Reading a nanobody interface, one substitution at a time

A tryptophan on a helix is the landmark of this site on UPF0248 protein A7316_03630, from an unclassified Candidatus Altiarchaeales archaeon. The binder is a 126-residue nanobody, numbered sequentially rather than by an antibody scheme. Every structure and every effect on binding here is computed, not measured.

Target, possibly one domain of the protein: MGKIDFEKEVMEKDALNRIMWDPKLNPDDFEICYADRSELKRVNFSDIRVDGDFMVMGDKIIPVHRIRKIIRKGRVVWDKRRV

Starting binder, the first lead: DVQLVESGGGLVQAGGSLRVSCAASGRTSSIYGMGWFRQAPGKEREFVAAIQWSSGSTYYADSVKGRFTISRDSAKNTVYLQMNSLKPEDTAVYYCAAKVRYRRPGGTRGTYVDYWGQGTQVTVSS

Here is the predicted structure of the unmutated complex.
Amino acid sequence: MGKIDFEKEVMEKDALNRIMWDPKLNPDDFEICYADRSELKRVNFSDIRVDGDFMVMGDKIIPVHRIRKIIRKGRVVWDKRRV
Amino acid sequence: DVQLVESGGGLVQAGGSLRVSCAASGRTSSIYGMGWFRQAPGKEREFVAAIQWSSGSTYYADSVKGRFTISRDSAKNTVYLQMNSLKPEDTAVYYCAAKVRYRRPGGTRGTYVDYWGQGTQVTVSS
């Protein structure tokens, strides 16, 4: 698999859509780091359902703008601070 | 479990418009979203546009933004791609795709499975 670069994906939902729809990507390779109160939490992408501007994870509904980092195979590929 | 049938392809002059359709049948209740991909001769299949089924949220490749519009009719389980301002470089076989989310046993975890149509040819002449 070639180099993966999410720096062009300015918005959180654009990055999530790329994970979902880019034929060169496997959604199972990704983790999402998001802010939850005073904590930074991590979830596998396959454990979330993206619904418009929200991520649904079991009984939690988290706005996508809470995403801080996206990780692929242990490497940060998107970082809110660097977009 | 999901079958996809594309229609509406054909020959059109540059600058013209064309609408392709894709009807889904089978176990359609678990469809997360539908989209379009295309493949020109000698090139890799590329993403064109997608629509999330529940919210109607859309996502487009940069090469088609402002010219193509994806829409859906949820009663008919059908997705449409309206292609305007067509260019010869838009010539390709257009494939419909569906993403279906299945729950894994023992929890709220899901997995996504792709289903593909057979494709419909779009040819844009100069």
């Amino acid at each position: 698999m070639g180099k993966i670069d999410f720096e062009k994906e300015v918005m959180e939902k654009d990055a999530l859509n790329r994970i979902m729809w880019d034929p060169k990507l496997n959604p199972d390779d990704f983790e999402i780091c998001y802010a939850d109160r005073s904590e930074l939490k991590r979830v596998n992408f396959s454990d979330i359902r993206v619904d418009g501007d929200f991520m649904v994870m079991g009984d939690k509904i988290i706005p996508v703008h809470r995403i801080r980092k996206i990780i692929r195979k242990g490497r940060v590929v998107w970082d809110k601070r660097r977009v | 479990d999901v079958q996809l049938v594309e229609s509406g392809g054909g020959l059109v002059q540059a600058g013209g418009s064309l609408r392709v359709s894709c009807a889904a049948s089978g176990r359609t209740s678990s469809i997360y979203g539908m989209g379009w991909f295309r493949q020109a001769p000698g090139k890799e299949r590329e993403f064109v546009a997608a629509i999330q089924w529940s919210s109607g949220s859309t996502y487009y490749a940069d090469s088609v933004k402002g010219r193509f519009t994806i829409s859906r009719d949820s009663a008919k389980n059908t997705v449409y791609l309206q292609m305007n301002s067509l260019k010869p470089e838009d010539t390709a076989v257009y494939y419909c795709a569906a993403k279906v989310r299945y729950r894994r046993p023992g929890g709220t975890r899901g997995t996504y499975v792709d289903y593909w149509g057979q494709g419909t040819q779009v040819t844009v002449s100069s």

That tryptophan is the target's W21, next to M20. Nearby, the target's S46 to G52 run from a short helix through a strand into a loop. Substitutions are always in the binder, and each trial is compared with the current lead.

Trial 1. Framework-adjacent G35 in the binder's CDR1 grazes target W21, while Y112 in CDR3 rests on target M20 and hydrogen-bonds to the I48 backbone. How would G35→R/Y112→R change engagement?

Prediction: It weakens greatly. No reliable binding pose emerges. Either bulky, charged arginine could disturb this largely nonpolar patch.

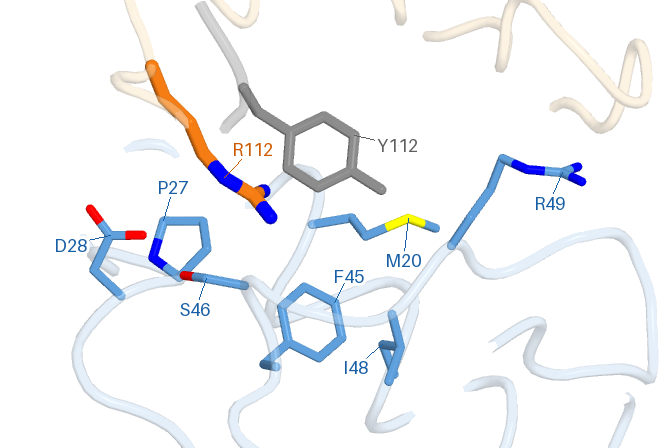
Y112→R near target M20, F45 and I48, with the old side chain gray, the new one orange and target residues blue. Only one of the repeated predictions is pictured each time, with dashes for its possible hydrogen bonds; only those that persist from model to model count as bonds in the text.

Trial 2. Y59 in CDR2 lies against target N17, R18 and W21, and R101 in CDR3 against target R49. Is Y59→H/R101→L enhancing, neutral or detrimental for affinity?

Prediction: Detrimental. L101 still meets R49, but H59 reaches only N17. The smaller ring's poorer coverage of the helix may be responsible, though the substitutions are not tested separately.

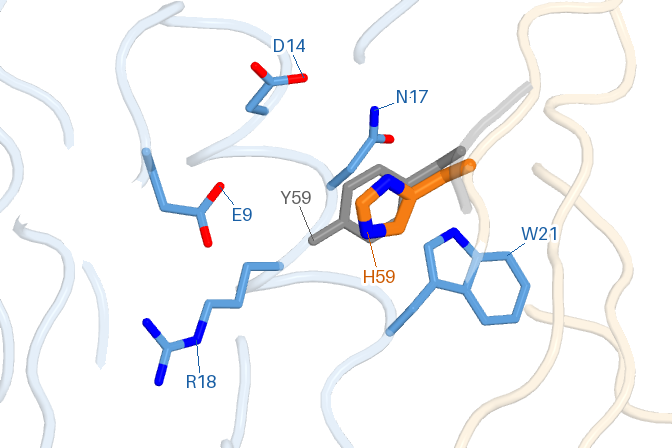
Y59→H beside target N17, R18 and W21.

Trial 3. Y32 in CDR1 contacts target M20 and V50 and bonds to the V50 backbone. The binder's Q52 in CDR2 touches target D51 and bonds to the backbone of V50 and G52. Would Y32→W/Q52→E tighten or loosen the grip?

Prediction: Tighten it, and this becomes the current lead. W32 keeps the tyrosine's contacts and adds W21. E52 retains the G52 bond and forms a salt bridge with target K13, though it sits near the like-charged D51. Binder S54 loses its bond to D51, and Y59 its contact with R18. The broader ring, the salt bridge or both may outweigh these costs.

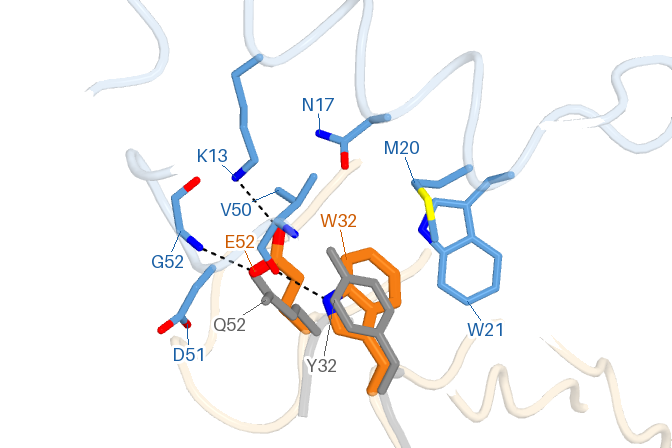
Y32→W/Q52→E among target K13, M20, W21, V50, D51 and G52.

Trial 4. K99 in CDR3 lies along target M20 and W21 and hydrogen-bonds to the M20 backbone. What would K99→M do to engagement?

Prediction: It weakens sharply, leaving no trustworthy pose. Methionine offers a similar greasy chain without the amino group, suggesting that lysine's charged, hydrogen-bonding tip matters.

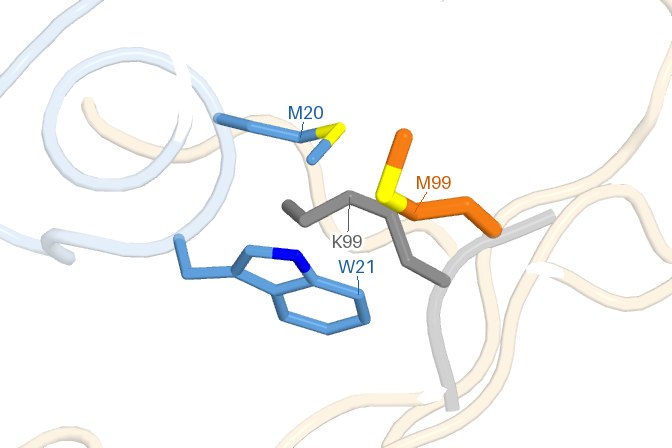
K99→M beside target M20 and W21.

Trial 5. The binder's R101 leans against target R49. How would you classify the effect of R101→Y on affinity?

Prediction: Enhancing, so Y101 joins W32 and E52 in the current lead. The tyrosine contacts I48 as well as R49 and bonds to the S46 backbone, while binder Y112 gains a bond to the V50 backbone. A neutral ring probably suits this stretch better than a second positive charge.

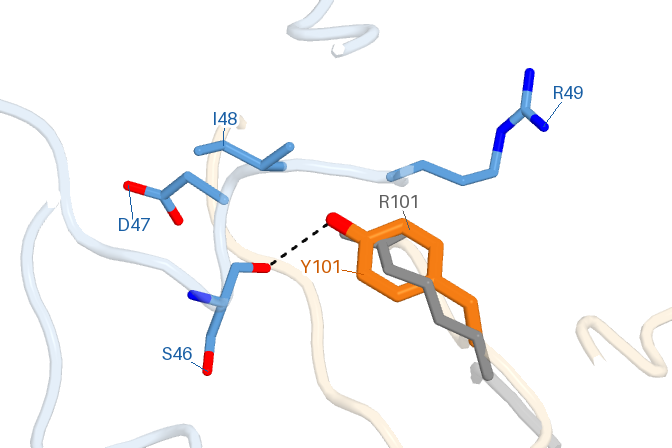
R101→Y alongside target S46, I48 and R49.

Trial 6. The binder's W32 spans target M20, W21 and V50 and bonds to the V50 backbone. Would W32→K make the grip tighter or looser?

Prediction: Much looser. K32 gives up those contacts and sits near the positive target R49, and binder E52 loses its salt bridge. Lost nonpolar coverage and charge repulsion both seem likely causes.

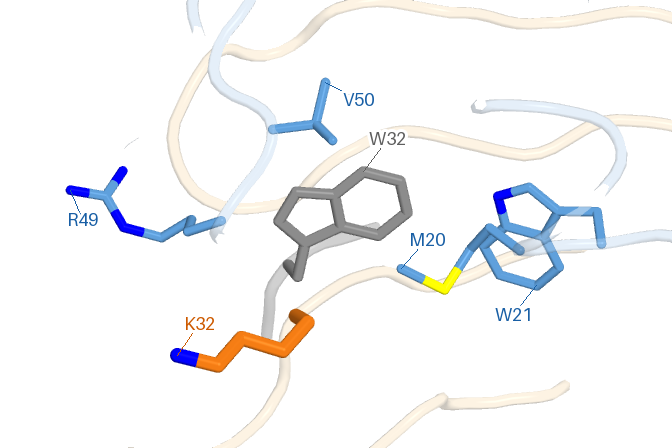
W32→K near target M20, W21, R49 and V50.

Trial 7. The binder's Y112 now nestles against target M20 and F45 and bonds to the backbone of I48 and V50. How would Y112→H alter engagement?

Prediction: It weakens greatly. H112 ends up against target L25 and P27, bonding to the L25 backbone. Binder Y101 loses S46 and I48, although S54 regains D51. Histidine is probably too short to replace the tyrosine's anchoring hydroxyl.

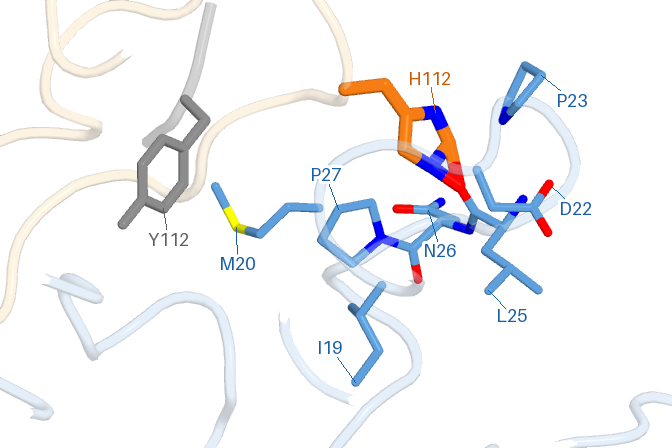
Y112→H near target M20, L25 and P27, with the old binder laid onto the new pose.

Trial 8. Binder Y101 touches target S46, I48 and R49, while Y112 links target M20 and F45 to the I48 and V50 backbone. Is Y101→R/Y112→F enhancing, neutral or detrimental?

Prediction: Strongly detrimental. R101 keeps only the S46 bond, F112 shifts to target P27, and binder E52 parts from K13. Undoing the gain of trial 5 and removing the hydroxyl at 112 may both contribute.

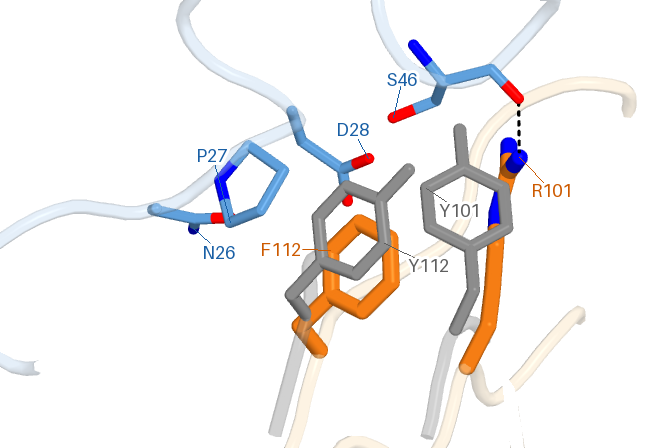
Y101→R/Y112→F near target P27, D28 and S46, with the old binder laid onto the new pose.

Trial 9. The binder's G35 makes only glancing contact with target W21. Would G35→L tighten or loosen the grip?

Prediction: Loosen it considerably. L35 does press against W21, and binder S54 regains D51, but binder W32 and framework F37 both lose W21. Glycine apparently leaves room for the target's ring to settle among its aromatic partners.

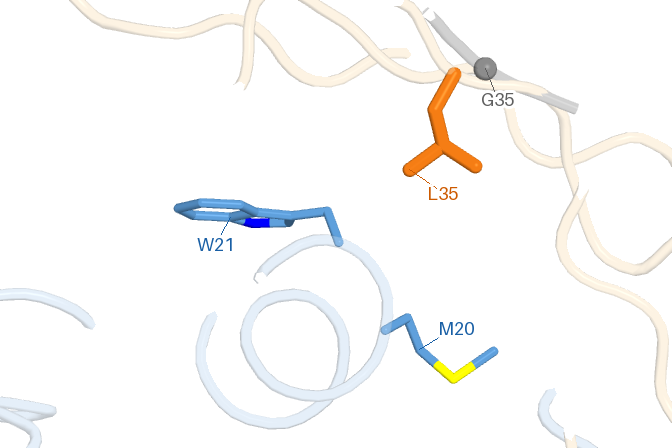
G35→L beside target M20 and W21.

Trial 10. The binder's W32 covers target M20, W21 and V50. How would W32→N affect engagement?

Prediction: It weakens. N32 only skims M20, R49 and V50, and the returning bond from binder S54 to D51 does not compensate. A small polar amide presumably cannot fill a large ring's place.

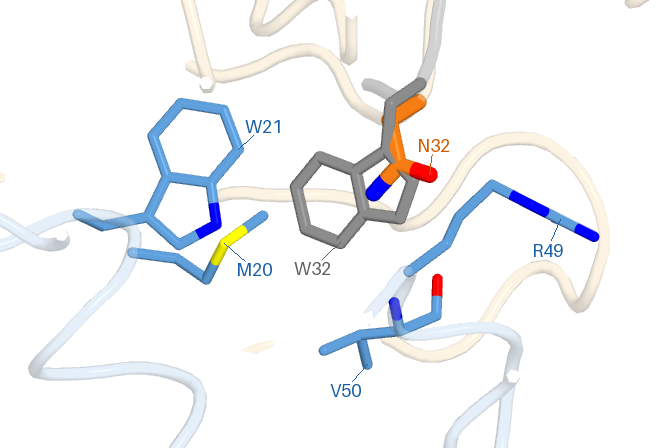
W32→N near target M20, W21, R49 and V50.

Trial 11. Binder Y112 combines contact with target M20 and F45 with bonds to the I48 and V50 backbone. Where does Y112→M fall: enhancing, neutral or detrimental?

Prediction: Strongly detrimental. M112 just brushes M20. As in trial 7, binder Y101 loses S46 and I48 while S54 regains D51. Nonpolar bulk alone seems insufficient, and Y112 may help position its CDR3 neighbour.

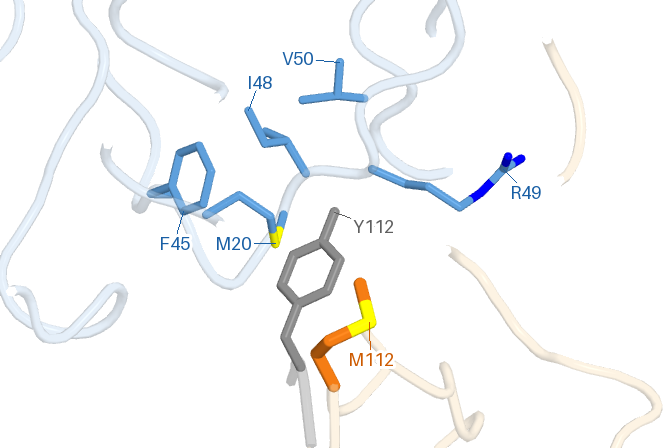
Y112→M among target M20, F45, I48 and V50.

Trial 12. Binder E52 pairs with target K13 and bonds to the G52 backbone, while S54 in CDR2 lightly touches target D51. Would E52→I/S54→L firm up or relax the grip?

Prediction: Relax it greatly, with no dependable pose. Nonpolar side chains probably suit this charged edge poorly, but the cost cannot be assigned to either one.

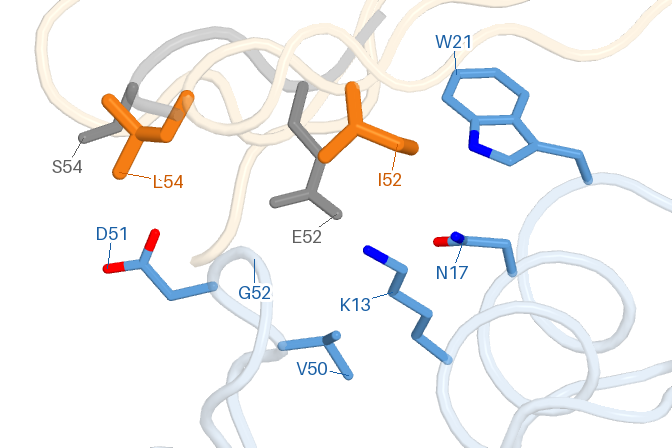
E52→I/S54→L near target K13, D51 and G52.

Trial 13. Binder G35 grazes target W21, and R109 in CDR3 now only brushes target D47. How would G35→D/R109→F change engagement?

Prediction: It weakens severely, and the binder cannot be placed reliably. Crowding W21 with a charged group would fit trial 9, though F109 may also contribute.

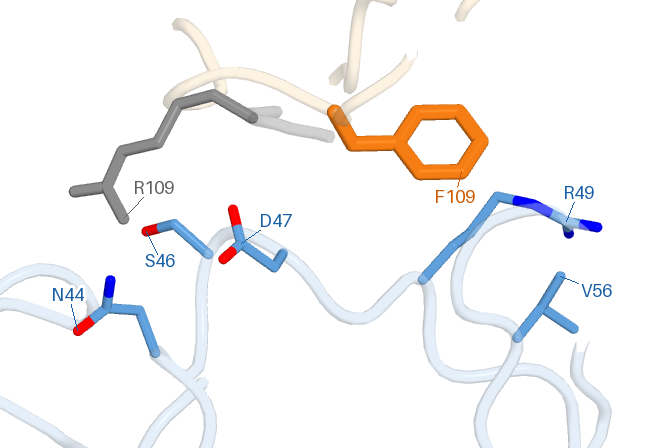
R109→F near target S46, D47 and R49, with the variant laid onto the earlier design's pose.

Trial 14. S55 in CDR2 skims target D51 and G52, while binder K99 lines target M20 and W21 and bonds to the M20 backbone. How would you classify S55→L/K99→R?

Prediction: Strongly detrimental, again without a credible pose. Arginine preserves the charge, so lysine's slimmer shape may matter too, but L55 clouds that inference.

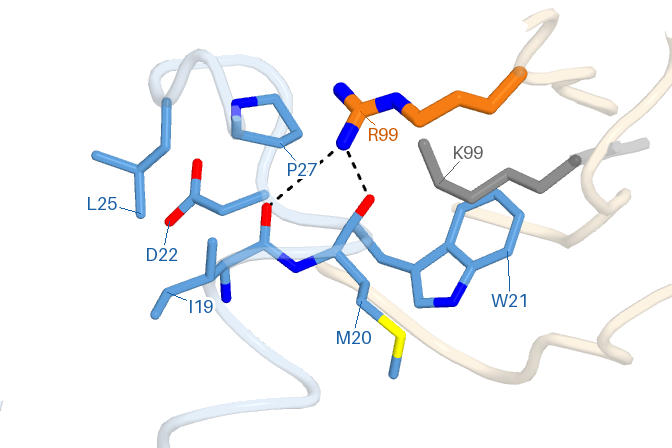
K99→R near target M20, W21 and D22.

Trial 15. Binder S55 sits at the fringe of target D51 and G52, and Y112 touches target M20 and F45 and bonds to the I48 and V50 backbone. Would S55→T/Y112→F tighten or loosen the grip?

Prediction: Loosen it greatly. T55 meets G52, but F112 retains only M20, and binder Y101 loses S46 and I48. The resemblance to trials 7 and 11 points to the missing hydroxyl, although it is not isolated here.

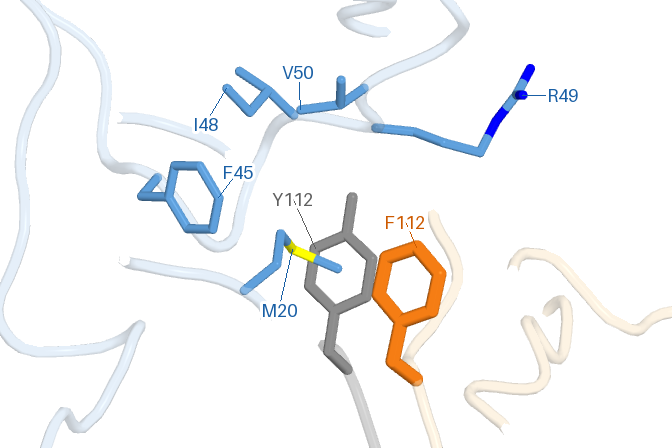
Y112→F among target M20, F45, I48 and V50.

Trial 16. Binder W32 spans target M20, W21 and V50 and bonds to the V50 backbone, while G33 in CDR1 grazes W21. What would W32→Y/G33→S do to engagement?

Prediction: It weakens greatly. S33 meets W21, but Y32 contacts only M20 and V50. Neither Y32 nor binder Y112 bonds to the V50 backbone, though S54 regains D51. The smaller ring, crowding by serine or both could explain the loss.

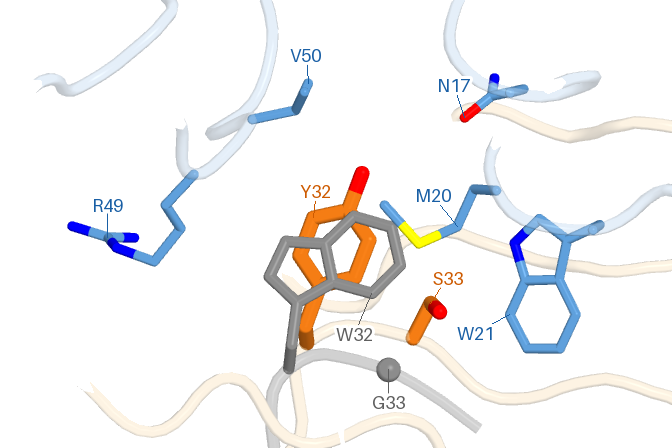
W32→Y/G33→S near target M20, W21 and V50.

The best design is the one from trial 5, carrying Y32→W/Q52→E/R101→Y. Its modelled interface is confident, and it is predicted to bind far better than the start.

Final binder: DVQLVESGGGLVQAGGSLRVSCAASGRTSSIWGMGWFRQAPGKEREFVAAIEWSSGSTYYADSVKGRFTISRDSAKNTVYLQMNSLKPEDTAVYYCAAKVYYRRPGGTRGTYVDYWGQGTQVTVSS

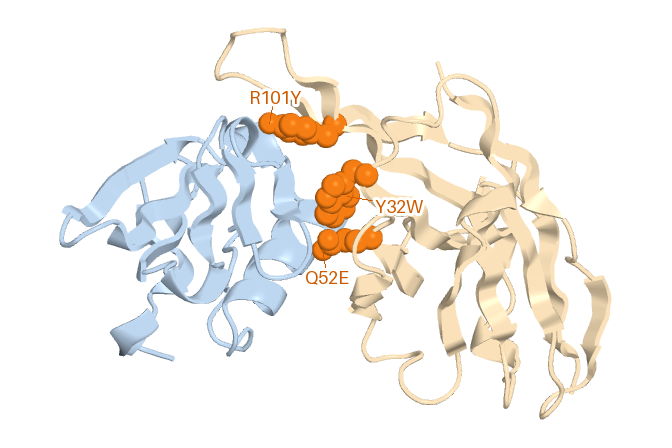
The final complex, with the target pale blue, the binder pale orange and side chains that differ from the start as orange spheres.

What does this target want? The predictions favor enclosing its M20 and W21 with the binder's W32, F37, F47, A50, Y59 and K99. They prefer a broad aromatic ring at binder position 32, glycine's empty space at 35, and lysine at 99 to reach the M20 backbone. Along the target's S46 to V50, they favor tyrosines at binder positions 101 and 112, combining ring contact with backbone hydrogen bonds, alongside the backbone bond from binder G110 to S46. Glutamate at binder position 52 appears to suit target K13, though it is never tested alone.

The predictions argue against adding bulk where W21 sits, placing positive charge near target R49, making CDR2's polar edge greasy, or replacing the binder's Y112 or K99, even with close chemical relatives.